Scientist: The target is a cytoplasmic protein from Pseudomonadota, possibly one domain of it: MSEPLVHDHEGRDYYRAHQYSSCHRKQIERSEVCGCFYCLSVFPPTQIEEWLREGDGTALCPECSIDSVIGSASGFPITREFLQKMHDYWFAGA

The starting minibinder is: SMEEILAKIRALLEQMEEVFGGNREFRRLAGRIIKVAERYRRSGGDARDREELIALLNRMIEFVARAAKDDPDLDLKFEVKLRALIRMLEKQ

Structure prediction before any mutation:
């Protein structure tokens, strides 16, 4: 009846994608498009105005100011669907 | 809004209690967070209350980081949520 949960495979994708959301200024700057997995906004890297001082810089979302920005240069899809799934994985319940 | 942020703090502490509820340091810190959050609400967003709340959330991140050695995947989710709450409060 119940299958083993394979959500770990999808969770591994969202876990890995999160690794590209900090200390990532160089990657963001070579990205064509960025997305925020907190508020789901999609924007070019040129709209990013604030950076946390960690590593080479951690982008803050220009819409919500959360440090939850990934760029297309990460290799992960910058789509509403993917960002929504990342949101659910990281922020569910809170 | 202030009310949304405070509701998220309460929800996160409830989630963390399922993992850390037996830990005395967690209970003490969570209790302080609840008390200061209520003061922040009643003061209508006083800057001193906001700064104290942020400091307590950072202390919770430090607590979670020490506990990460036991279950780092779960602890990372708590840290991500705590960091987001701090960003939201900074925006206030």
């Amino acid at each position: 009846m119940s299958e083993p949960l394979v959500h770990d495979h999808e969770g591994r994708d969202y876990y890995r994608a999160h690794q590209y959301s900090s200390c990532h200024r160089k990657q963001i700057e070579r990205s064509e498009v960025c997305g925020c997995f907190y508020c789901l906004s999609v924007f070019p890297p040129t709209q990013i105005e604030e950076w946390l001082r960690e590593g080479d810089g951690t982008a803050l979302c220009p819409e919500c100011s959360i440090d939850s920005v990934i760029g297309s240069a990460s290799g992960f899809p910058i789509t509403r669907e993917f960002l929504q799934k990342m949101h659910d994985y990281w922020f569910a319940g809170a | 809004s202030m009310e949304e942020i405070l509701a998220k703090i309460r929800a996160l502490l409830e989630q963390m209690e399922e993992v850390f509820g037996g830990n005395r340091e967690f209970r003490r810190l969570a209790g302080r967070i609840i008390k200061v959050a209520e003061r922040y609400r009643r003061s209508g967003g006083d800057a001193r209350d906001r700064e104290e709340l942020i400091a307590l959330l950072n202390r919770m991140i430090e607590f979670v980081a020490r506990a990460a050695k036991d279950d780092p995947d779960l602890d990372l989710k708590f840290e991500v949520k705590l960091r987001a709450l701090i960003r939201m409060l900074e925006k206030q």

Colleague: Every structure and outcome here is a model's prediction, and none is measured in an experiment.

Scientist: How does the first round go, with binder edits R24K and V80A?

Colleague: It scores far below the start, and the model cannot place the binder reliably. V80, on binder helix 4, sits against the target's H18, W90 and F91, while R24, on helix 2, has no lasting contact. Alanine probably underfills that aromatic patch, though the edits aren't separated.

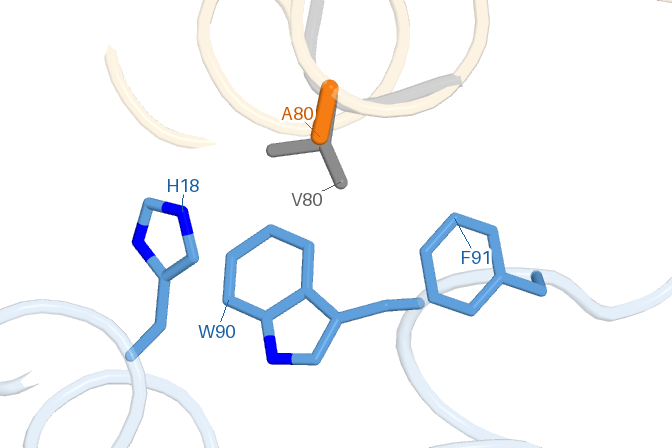
V80A is laid onto the earlier pose, with the old side chain gray, the new one orange and target residues H18, W90 and F91 blue. Throughout, dashed lines are the polar contacts of just the one model drawn; the text counts only contacts that most of the models share.

Scientist: What about K8V, on helix 1?

Colleague: By the model, it is much less likely to bind. The lysine hydrogen-bonds to target Y38, which valine's short, nonpolar side chain cannot do. That may be why no dependable complex emerges.

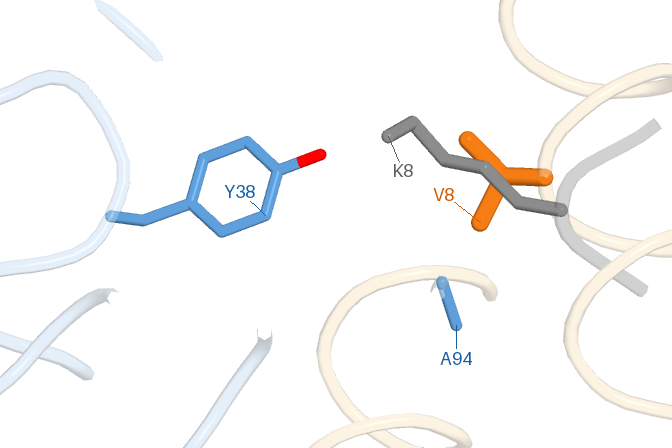
K8V is shown with target residues Y38 and A94.

Scientist: And A84G, on helix 4?

Colleague: That falls far below the start, with the binder's position uncertain. The alanine's methyl rests on target I66 and F91. Glycine removes it and tends to loosen helices, and either effect could matter.

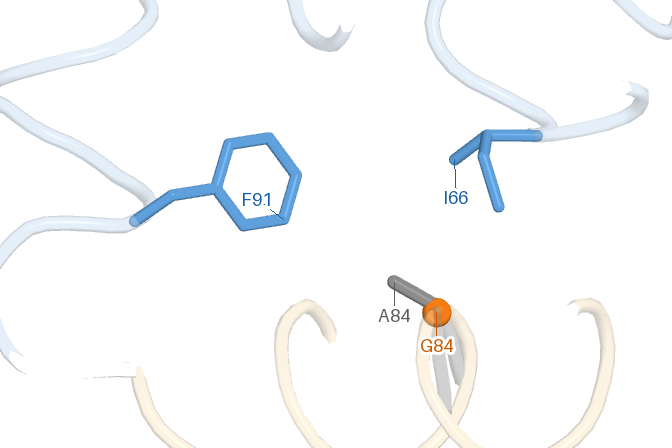
A84G is overlaid on the earlier pose beside target I66 and F91.

Scientist: What does L76V do, on the same helix?

Colleague: It scores far lower, leaving no convincing fit. L76 nestles among the target's Y15, H18 and W90. Valine is also hydrophobic but a carbon shorter, so it probably matches those rings poorly.

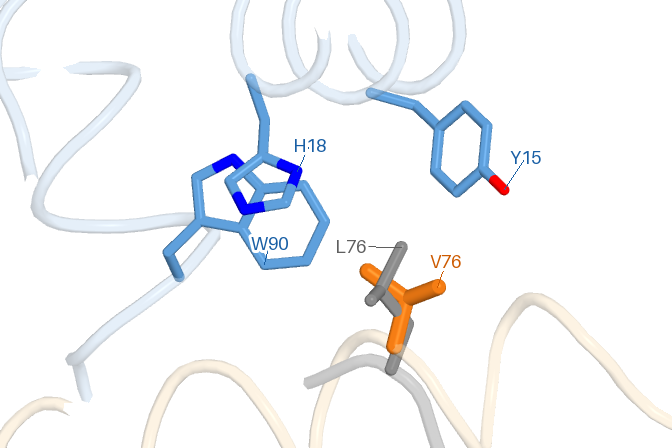
L76V appears with target Y15, H18 and W90.

Scientist: How about R87T, further along?

Colleague: Predicted binding becomes far less likely, and the docking is unresolved. The arginine lies against target I66. Its long chain offers a packing surface that threonine presumably cannot supply.

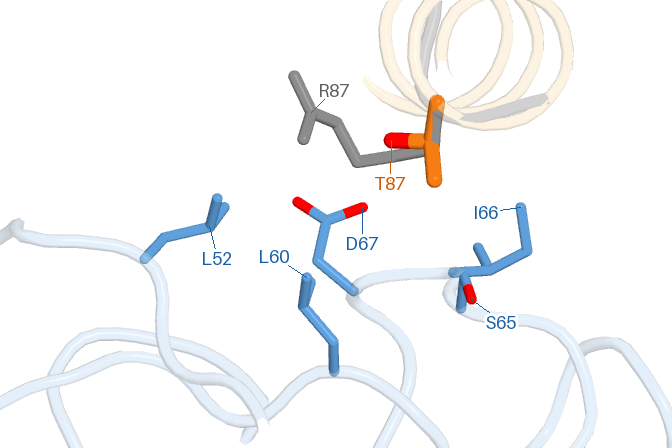
R87T is laid onto the earlier pose near target L52, L60, S65, I66 and D67.

Scientist: What happens with M2I and D73E together?

Colleague: The pair scores below the start. On helix 4, D73 only grazes target Y15 and Y89, whereas E73 leans on Y15 and hydrogen-bonds to Y89. Position 2, on helix 1, has no persistent contact either way, so the contacts don't explain the drop.

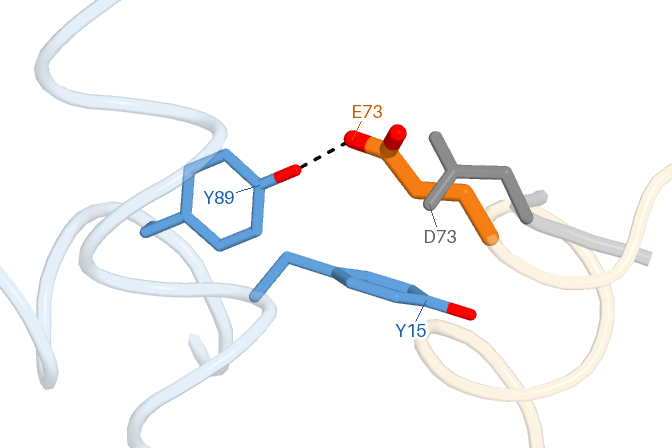
D73E is shown with target Y15 and Y89.

Scientist: And L76I?

Colleague: It lands far below the start, without a trustworthy placement. Isoleucine has leucine's size but branches nearer the backbone, which suggests that shape matters against target Y15, H18 and W90.

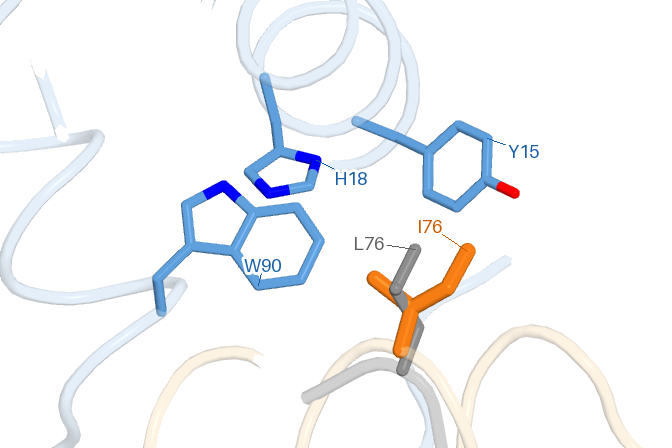
L76I is drawn beside target Y15, H18 and W90.

Scientist: What about R83N with R87W?

Colleague: The model finds that variant much less likely to bind and settles on no arrangement. R83, on helix 4, forms salt bridges with target E54 and D67, which neutral asparagine cannot keep. Tryptophan replaces the flexible arginine beside target I66 with a rigid ring system. Either edit could be responsible.

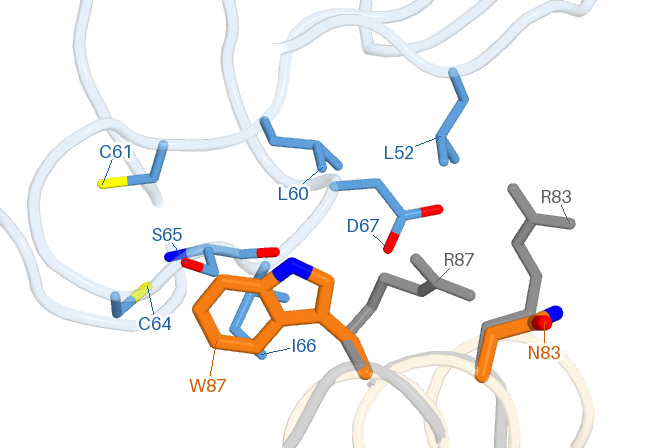
R87W and R83N are overlaid on the earlier pose near target residues including L52, S65, I66 and D67.

Scientist: How does K77E fare, on helix 4?

Colleague: It scores far below the start, with no clear binding position. The lysine lies along target Y89 and W90. Glutamate is shorter and negative, probably a poorer partner for electron-rich rings.

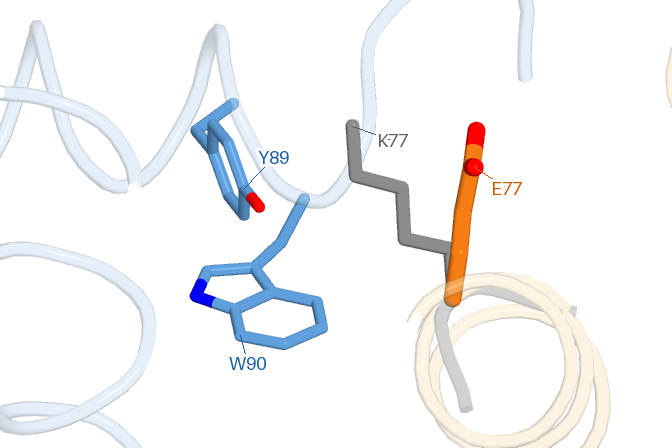
K77E is laid onto the earlier pose beside target Y89 and W90.

Scientist: And D73E by itself?

Colleague: It scores far above the start and becomes the running best. The extra methylene apparently gives the acid enough reach to rest on target Y15 and hydrogen-bond to Y89, both of which aspartate only brushes. This also points to M2I as the liability in the earlier pair.

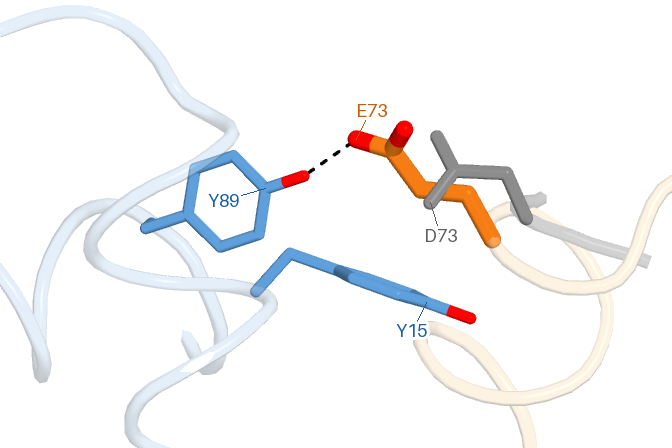
D73E appears beside target Y15 and Y89.

Scientist: With E73 carried forward, what do L76G and R83P do?

Colleague: They fall far below the running best, and the complex becomes uncertain. Glycine gives up the side chain that meets target Y15, H18 and W90. Proline cannot form the salt bridges to target E54 and D67, and may kink helix 4. Their shares of the loss are unknown.

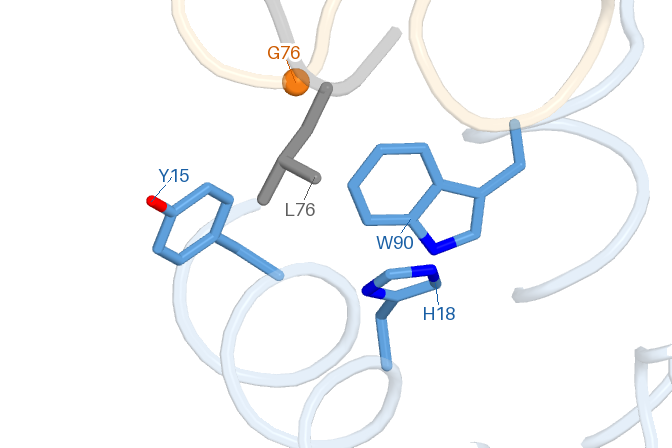
L76G is overlaid on the earlier pose with target Y15, H18 and W90.

Scientist: What about Q15S with L76F?

Colleague: Binding is far less likely, by the model, which finds no reliable fit. Q15, on helix 1, touches target G93 and hydrogen-bonds to its backbone, and serine may be too short for that. Phenylalanine may crowd target Y15, H18 and W90, but neither edit is isolated.

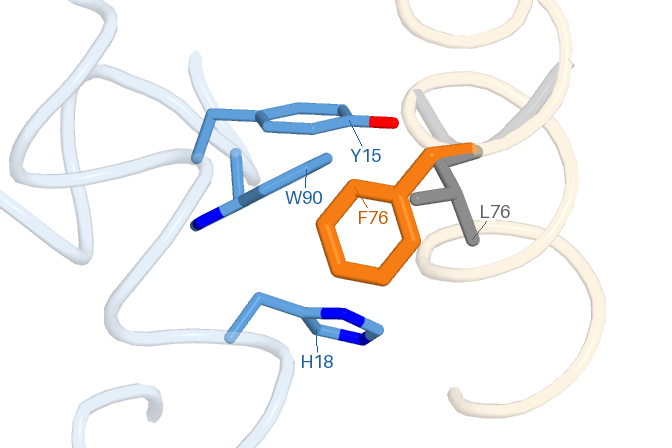
L76F is laid onto the earlier pose among target Y15, H18 and W90.

Scientist: And N58E on helix 3, with E79M on helix 4?

Colleague: That scores far below the running best. Neither original residue holds a contact with the target, nor does E58. M79 skims target H18, and binder R87 gains a hydrogen bond to the backbone of target S65. These contacts leave the loss unexplained.

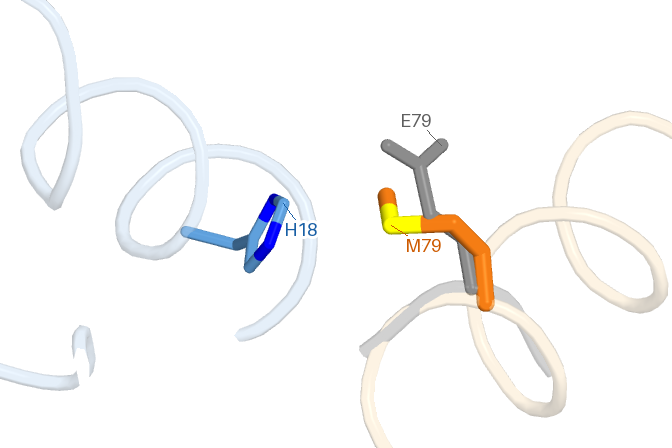
E79M is shown with target H18.

Scientist: What does E73V do?

Colleague: It makes predicted binding much less likely. Valine still meets target Y15 but loses the hydrogen bond to Y89, so glutamate's polar tip seems to be an important part of its value.

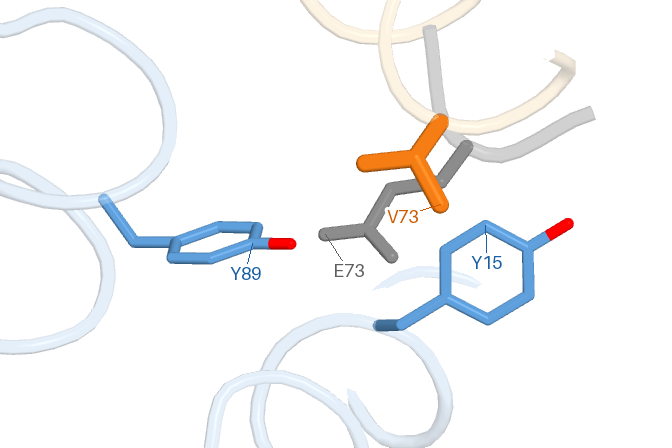
E73V is drawn with target Y15 and Y89.

Scientist: How about Q15M with D75A?

Colleague: This pair scores above the running best, and both edits are kept. M15 stays against target G93 without the hydrogen bond, while position 75, on helix 4, has no stable contact before or after. Elsewhere, binder L12 now meets target A94, and binder R87 forms a salt bridge with target D67. Binder K81 moves its hydrogen bond from the backbone of target A92 to that of W90. The gain may come from this adjusted fit, but neither edit can take the credit alone.

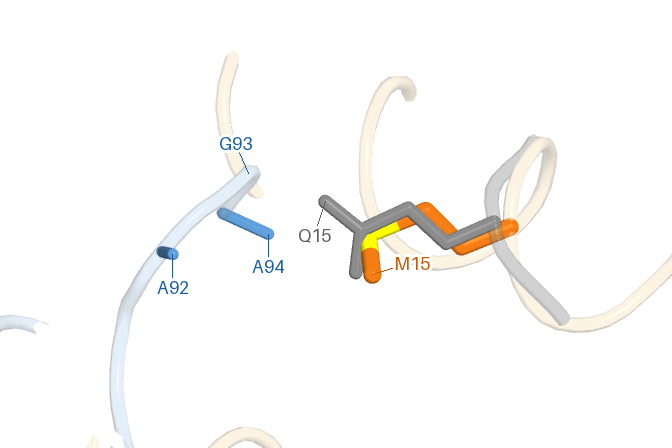
Q15M appears with target A92, G93 and A94.

Scientist: And K35E, on helix 2?

Colleague: The model rates it more likely to bind, making it the running best. Neither residue engages the target steadily, so contacts don't account for this. The charge reversal might act on the binder's own fold or its overall electrostatics.

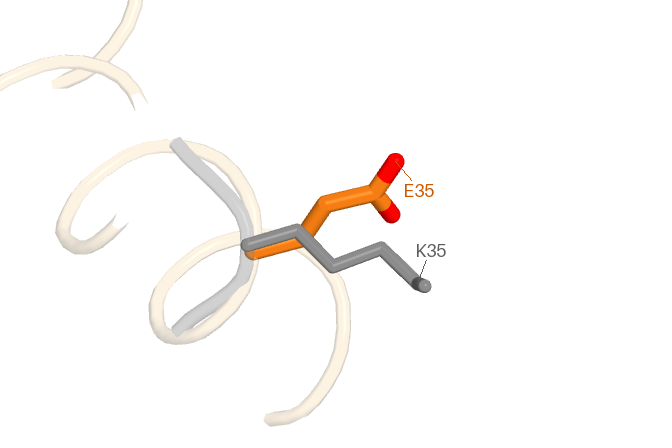
K35E is shown with no target residue close enough to draw.

Scientist: What does K77E do on this background?

Colleague: It scores below the running best and is dropped. E77 keeps lysine's contact with target W90 but loses Y89, and binder E73 also loses its hydrogen bond to that tyrosine. Lysine may therefore help hold the neighbouring contact in place.

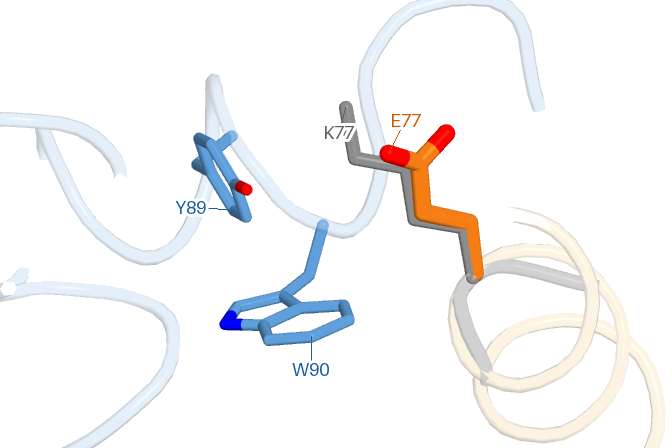
K77E is drawn beside target Y89 and W90.

Scientist: Which design is best overall?

Colleague: The one carrying Q15M, K35E, D73E and D75A, which scores far above the start and has a confidently predicted interface: SMEEILAKIRALLEMMEEVFGGNREFRRLAGRIIEVAERYRRSGGDARDREELIALLNRMIEFVARAAKDDPELALKFEVKLRALIRMLEKQ

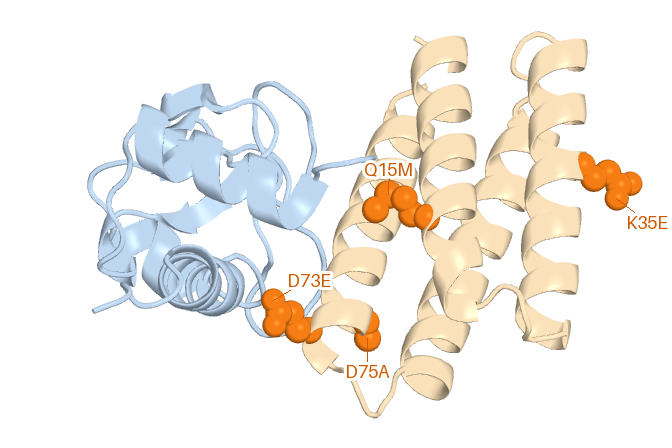
The whole final complex shows the target in pale blue and the binder in pale orange, with side chains that differ from the start as orange spheres.

Scientist: So what does this target want from a binder?

Colleague: The predictions favor an interface carried by binder helix 4. Against the target's aromatic residues, they favor glutamate at 73 to reach Y15 and Y89, leucine at 76 among Y15, H18 and W90, and lysine at 77 along Y89 and W90. Binder V80 and A84 supply compact nonpolar surfaces around target F91, and binder K81 adds packing and a backbone hydrogen bond.

Further along, arginines at 83 and 87 complement the target's acidic loop residues, both pairing with D67 and the first also with E54. Binder M88 covers target Y38 and I66. From helix 1, L12 and M15 meet the target's tail at A94 and G93.

The predictions argue against valine or isoleucine at 76, aspartate or valine at 73, glutamate at 77, glycine at 84, threonine at 87 and valine at 8. Shrinking V80 or replacing R83 also looks risky, though that evidence comes only from paired edits. Positions without target contacts, such as 2 and 35, should not be assumed neutral.